# Design review: a minibinder for a fructose phosphotransferase

The target is a protein-N(pi)-phosphohistidine--D-fructose phosphotransferase from Gammaproteobacteria, possibly a single domain of it.

Target sequence: MIKLHISAVTACISGVAHTYMAATQLEKIAPSRNWQIKVETQGALGIENELQPDDIAQSDVVLLIHNTAIKMPERFEKCRCIEMDISQFLLNNNKLCQAVEKIMLRPQGTRVVLD

The starting design is a helical minibinder of 66 residues: GSRVLREVLKEMERLVRRILRRGPRLSERDKSEIVEFFAHYYKQEEGIESEEARRIIREKLERLLQ

The two are predicted to dock like this:
Amino acid sequence: MIKLHISAVTACISGVAHTYMAATQLEKIAPSRNWQIKVETQGALGIENELQPDDIAQSDVVLLIHNTAIKMPERFEKCRCIEMDISQFLLNNNKLCQAVEKIMLRPQGTRVVLD
Amino acid sequence: GSRVLREVLKEMERLVRRILRRGPRLSERDKSEIVEFFAHYYKQEEGIESEEARRIIREKLERLLQ
């Protein structure tokens, strides 16, 4: 498998559980797919593990897994971005994984929003 | 089986420890969401729904929070 550098943001409107569950799930699936991943969480405890400019510049794909507005979204304007509802991601991540493979065929700046 | 359930409980414990390290108390909604997520994880791995597995997951979560 080709190694991909992936940056992700998880964010949930209420509570802490969904934000951390999504981050944990992303980190769990990454090794078998050869993803090198860094996950920033934006939740009730503020921003944690904040993506730095170098992380974003190196990213092949940015994953935005959320049900609330992401803080500082302008950081990702030039990236390949996949957006997905956090509850849908937690229910089944197959669509996300397939979308990562497909978006690599598209230029930087491509944005895909999953249902 | 018991192997899948042990793995699910292990992963749930890792998640809960990560959350509690930050210090927040989990709301009843948070607890429900955690139980539902790991019950679904079990179903995905076993191919069948199990009320016994859900009960064990819930009980383990409550113990982790004491």

The target site centres on a helix running from Val16 to Lys28, where Val16, Ala17, Tyr20 and Met21 offer a largely hydrophobic surface beside the polar His18, Thr24, Gln25, Glu27 and Lys28. Around it lie the loop residues Ser14 and Gly15, a second loop carrying Ala44, Leu45 and Glu48, and the helical Leu90 and Leu91. The binder faces this site with two helices and their connecting loop.

All structures and outcomes here come from computational prediction of the interface, and none is measured. Each trial modifies the best design so far, called the template, and is compared with it.

## Trial 1: I19W

If the binder is edited by I19W, it is predicted to bind less strongly. Ile19, in binder helix 1, rests against target Tyr20. With tryptophan there, the complex cannot be modelled reliably, so crowding by the much larger ring is only an inference. The starting design remains the template.

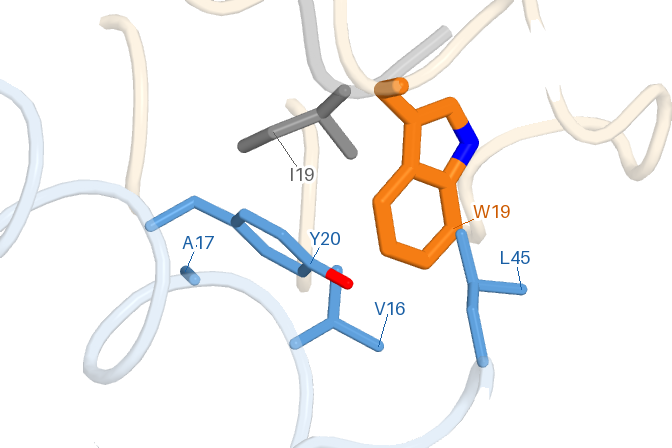
I19W, with the old side chain in gray, the new one in orange, and target Val16, Ala17, Tyr20 and Leu45 in blue. In every panel, a dashed line is a polar contact in that particular model; the text goes by what most predictions agree on, which may be fewer bonds.

## Trial 2: F37L

F37L seems to hurt predicted binding. Phe37, in binder helix 2, lies against target Met21 and Leu90, linking two parts of the site. The variant has no dependable placement, but leucine may be too small to span that surface. Phe37 stays.

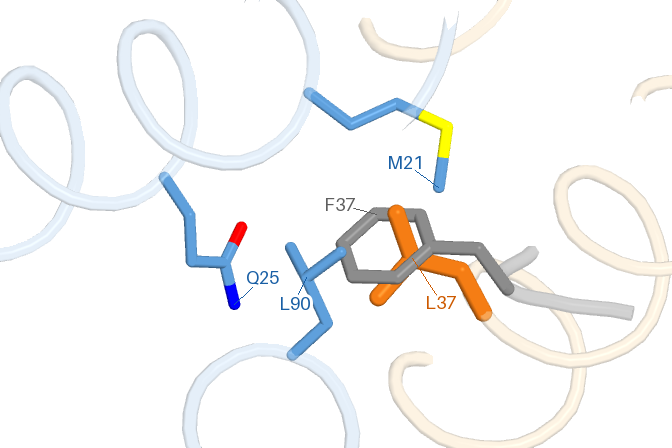
F37L beside target Met21, Gln25 and Leu90.

## Trial 3: L26M/I34W

Predicted binding strength for L26M/I34W seems lower than for the template. Binder Leu26, in the loop, only grazes target Val16, while Ile34 in helix 2 sits against target Ala17. Tryptophan may overfill that close contact, but the variant's geometry is uncertain and neither substitution is tested alone. Both are dropped.

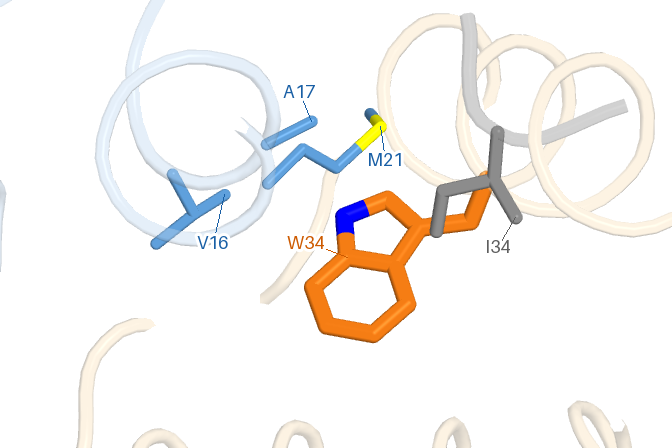
I34W beside target Val16, Ala17 and Met21.

## Trial 4: P24Y

With P24Y, the binder is expected to bind far more strongly. Pro24 in the binder loop touches target Val16 and Leu45. Tyrosine keeps both contacts, reaches target Tyr20, and hydrogen-bonds to the backbone of target Ala44 and Leu45. The gain plausibly comes from a ring that covers hydrophobic surface while carrying a hydroxyl suited to exposed backbone.

Elsewhere, binder Ile19 meets target Val16 and binder Arg29 meets target Ser14. Binder His40 loses its hydrogen bond to the target Leu91 backbone, and binder Tyr41 its packing against target Lys28. The variant becomes the template.

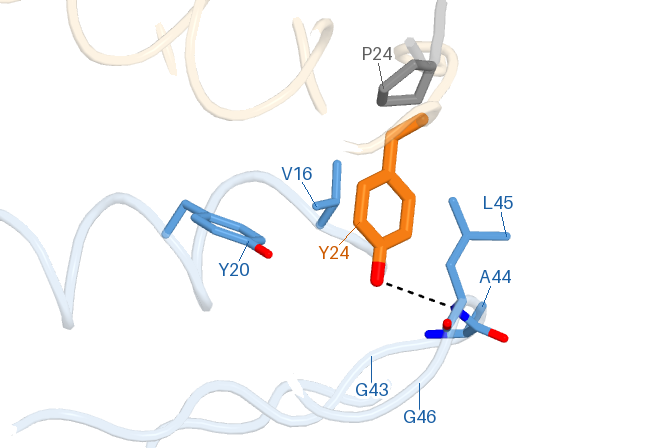
P24Y among target Val16, Tyr20, Ala44 and Leu45.

## Trial 5: R22H/E33R

R22H/E33R seems to hurt predicted binding severely. In the template, binder Arg22 of helix 1 hydrogen-bonds to the target Leu45 backbone and lies against target Glu48, while binder Glu33 of helix 2 contacts target His18. One substitution shortens a basic side chain and the other reverses a charge. No reliable complex emerges to separate their effects, and neither is kept.

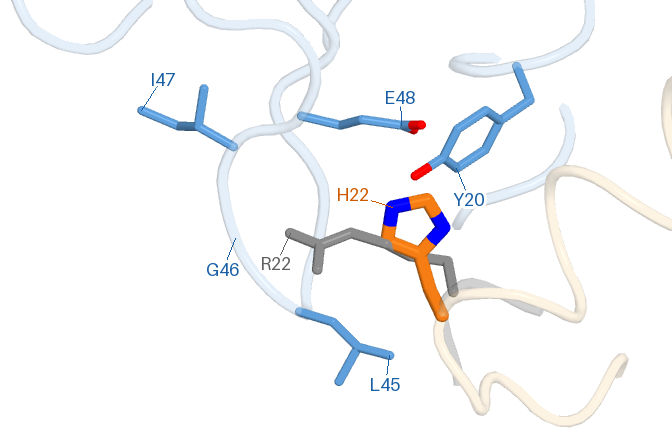
R22H near target Tyr20, Leu45 and Glu48.

## Trial 6: I34R

Computed binding strength for I34R seems far lower than for the template. Binder Ile34 covers the small, nonpolar target Ala17. The variant's arrangement is unresolved, but a long, charged side chain probably suits this tight spot poorly. Ile34 stays.

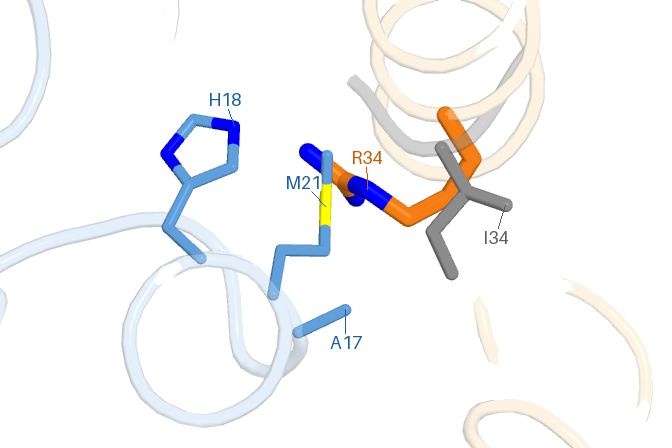
I34R near target Ala17, His18 and Met21.

## Trial 7: E33R

If the binder carries E33R alone, it is predicted to bind far less strongly. Like the glutamate it replaces, binder Arg33 contacts target His18, and it adds hydrogen bonds to that residue and to target Ser14, including its backbone. These contacts do not explain the loss, and they show that extra hydrogen bonds need not improve a design. E33R could account for the result of trial 5, leaving the effect of R22H unknown. The template is unchanged.

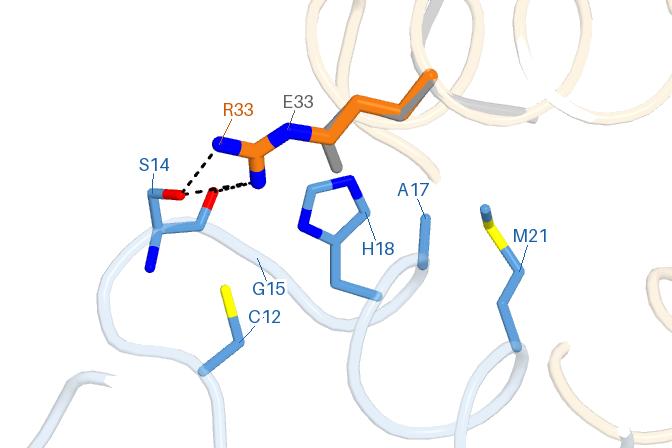
E33R near target Ser14, Ala17, His18 and Met21.

## Trial 8: R18Y/Y24L

R18Y/Y24L seems to weaken modelled binding greatly. Arg18, in binder helix 1, lies along target Tyr20, hydrogen-bonds to target Thr24 and forms a salt bridge with target Glu27. Tyrosine retains only the Tyr20 contact. Binder Leu24 likewise keeps the packing of Tyr24 but loses its bonds to the target backbone.

Binder Arg29 also leaves target Ser14, and binder Asp30 loses its bond to the target Val16 backbone, although binder His40 regains its bond to target Leu91. Lost polar contacts at either substituted position could be responsible. The pair is dropped.

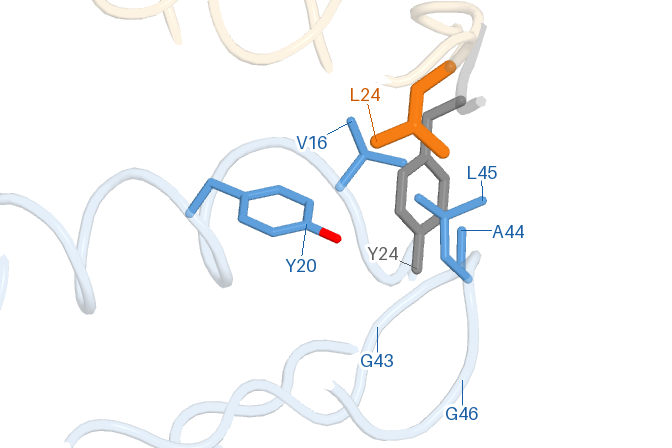
Y24L among target Val16, Tyr20, Ala44 and Leu45.

## Trial 9: E33S

Predicted binding strength for E33S seems about level with the template. Binder Ser33 only brushes target Ala17, His18 and Met21, so the glutamate's charge and its firmer contact with His18 appear dispensable. The penalty for E33R therefore probably reflects something arginine brings, such as bulk or positive charge. The template keeps Glu33.

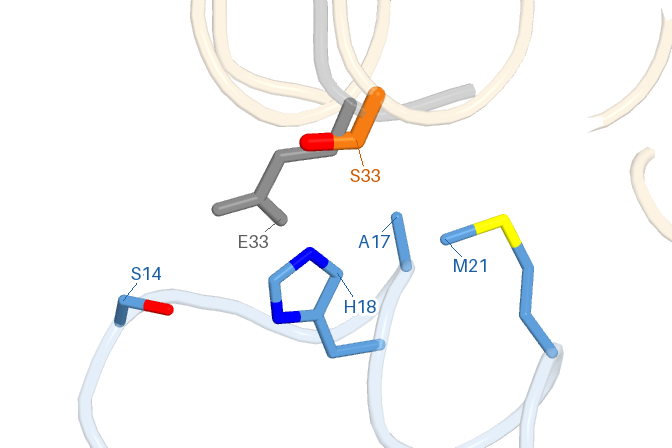
E33S near target Ser14, Ala17, His18 and Met21.

## Trial 10: F38Y/E45R

Edited by F38Y/E45R, the binder is expected to bind more strongly. Neither of these helix 2 positions has a persistent target contact in the template. Afterwards, binder Tyr38 just reaches target Met21, and binder Arg45 still has no lasting partner.

The clearer changes are elsewhere: binder Glu11 gains a salt bridge with target Lys28, and binder Phe37 gains contact with target Gln25. A small adjustment in how the helices sit may explain this, but neither substitution can be credited alone. Both join P24Y in the template.

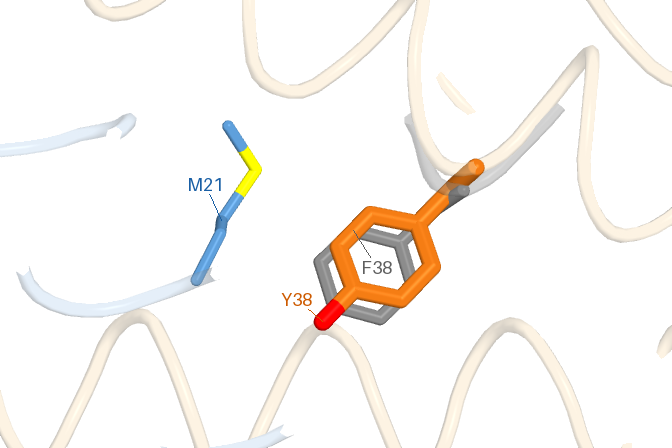
F38Y beside target Met21.

## Trial 11: R18G/Y24F

R18G/Y24F seems to do large harm to predicted binding. Binder Gly18 gives up the contacts with target Tyr20, Thr24 and Glu27, and glycine also tends to destabilize helices. Binder Phe24 keeps the ring contacts and touches target Ala44, but loses the hydrogen bond to the target Leu45 backbone.

Binder Asp30 also loses its bonds to the backbone of target Val16 and Ala17, and binder Arg29 leaves target Ser14. The cost of removing the hydroxyl cannot be separated from that of removing the arginine. Neither substitution is kept.

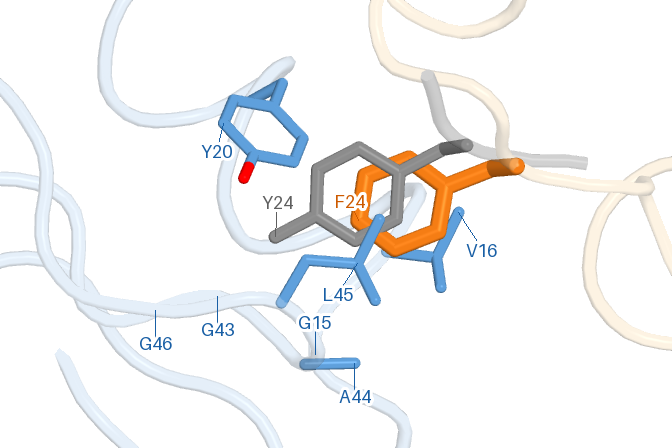
Y24F among target Val16, Tyr20, Ala44 and Leu45.

## Trial 12: R22I

Modelled binding strength for R22I seems far below that of the template, in which binder Arg22 forms a salt bridge with target Glu48. Isoleucine has neither the charge nor the reach for that pairing. This is a likely cause, though the variant cannot be placed with confidence. Arg22 stays.

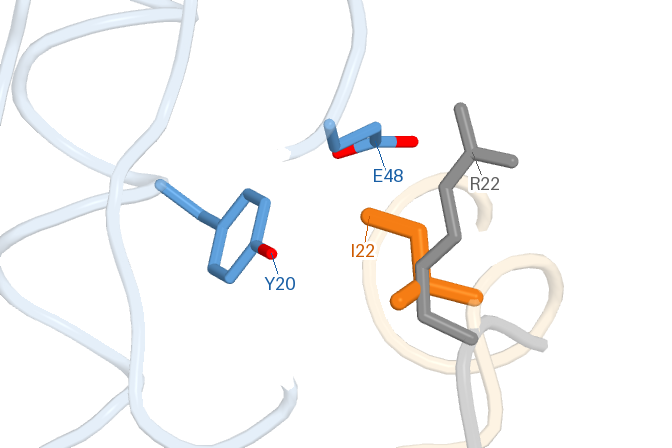
R22I near target Tyr20 and Glu48.

## Trial 13: I34L

With I34L, the binder is predicted to bind far less strongly. Binder Leu34 still meets target Ala17 and adds target Met21, so the contacts offer no explanation. Together with the tryptophan and arginine variants, this suggests a preference for isoleucine's particular branched shape, beyond simple hydrophobicity. Ile34 is retained.

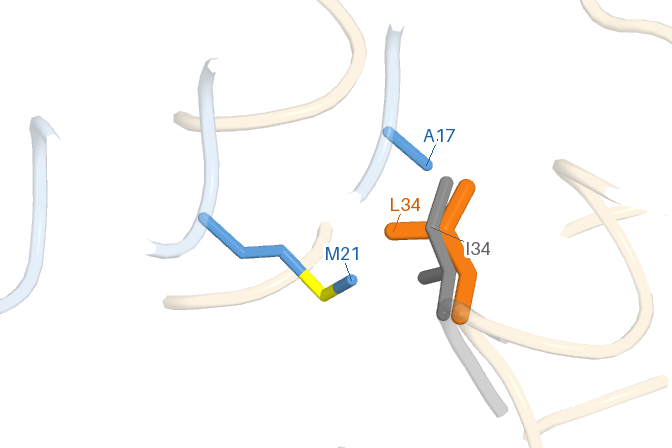
I34L beside target Ala17 and Met21.

## Trial 14: R22K/Y38F

R22K/Y38F seems to hurt computed binding greatly. Binder Lys22 preserves the salt bridge with target Glu48 and also touches target Tyr20. Binder position 38, back to phenylalanine, loses its light contact with target Met21, and binder Phe37 no longer meets target Gln25. Lysine may be a poor stand-in for arginine's broad charged group, or the Tyr38 hydroxyl may matter, or both. The template stands.

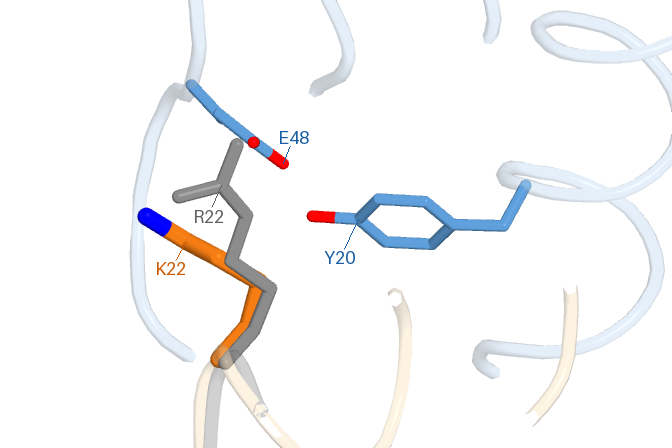
R22K near target Tyr20 and Glu48.

## Trial 15: F37N

Predicted binding strength for F37N seems far lower than for the template. Binder Phe37 spans target Met21, Gln25 and Leu90, whereas asparagine reaches only Met21. Binder Ile19 also loses target Val16, while binder Tyr24 gains target Ala44. As with F37L, a smaller side chain appears unable to replace the ring, and Phe37 stays.

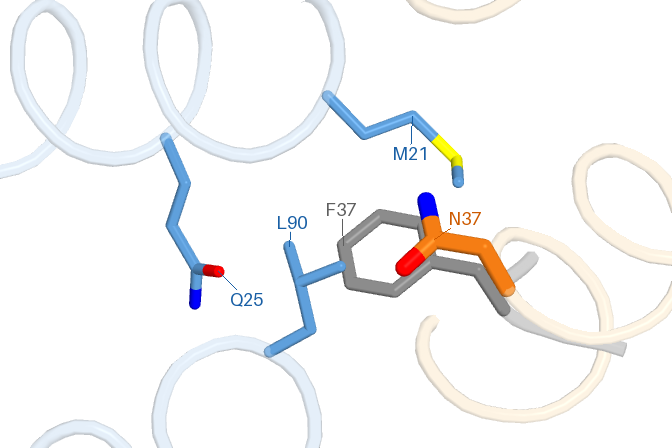
F37N beside target Met21, Gln25 and Leu90.

## Trial 16: R18L

If the binder is edited by R18L, it is expected to bind less strongly. Binder Leu18 keeps the contact with target Tyr20 but cannot hydrogen-bond to target Thr24 or pair with target Glu27. As a single substitution, it gives the most direct sign that arginine's polar tip contributes. Arg18 is retained.

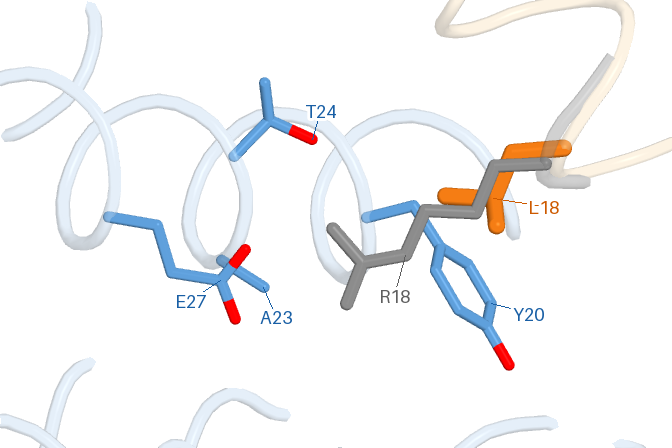
R18L near target Tyr20, Thr24 and Glu27.

## Trial 17: R18K/E33P

R18K/E33P seems to reduce predicted binding sharply. Despite its positive charge, binder Lys18 loses target Tyr20 and Glu27 and only skims target Thr24. Binder Pro33 still contacts target His18, but proline lacks a backbone amide hydrogen and may distort helix 2. Either could cause the loss, and both are dropped.

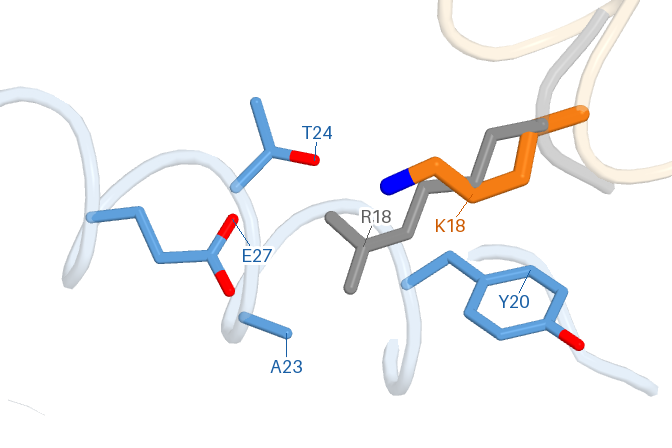
R18K near target Tyr20, Thr24 and Glu27.

## The design and the target's preferences

The best design is the trial 10 variant, P24Y/F38Y/E45R relative to the start. It is predicted to bind far more strongly than the starting design, and its interface is modelled with confidence.

Final sequence: GSRVLREVLKEMERLVRRILRRGYRLSERDKSEIVEFYAHYYKQREGIESEEARRIIREKLERLLQ

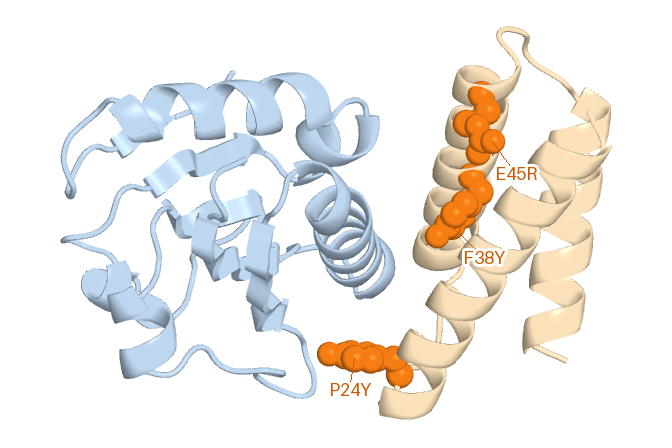
The final complex, with the target in pale blue, the binder in pale orange, and the side chains changed by P24Y/F38Y/E45R as orange spheres.

The predictions favor a closely fitted hydrophobic centre, with binder Ile19 against target Val16 and Tyr20, binder Ile34 over target Ala17, and the ring of binder Phe37 across target Met21, Gln25 and Leu90. In the binder loop they favor Tyr24, which combines packing with a hydrogen bond to the target Leu45 backbone. Arginines at binder positions 18 and 22 pair with target Glu27 and Glu48, respectively. Binder Tyr38 and Arg45 are favored as a pair despite little direct contact. Binder Glu11, Leu15, Arg29, Asp30, His40 and Tyr41 also meet the target, but their preferences are untested.

The predictions argue against tryptophan at binder position 19, smaller side chains at 37, aliphatic replacements for Arg18 or Arg22, and even the conservative leucine at 34. Binder position 33 tolerates serine but not arginine. Lysine at 18 or 22, leucine or phenylalanine at 24, and proline at 33 appear only in double substitutions that fare far worse, so they warrant caution although their individual costs are unknown.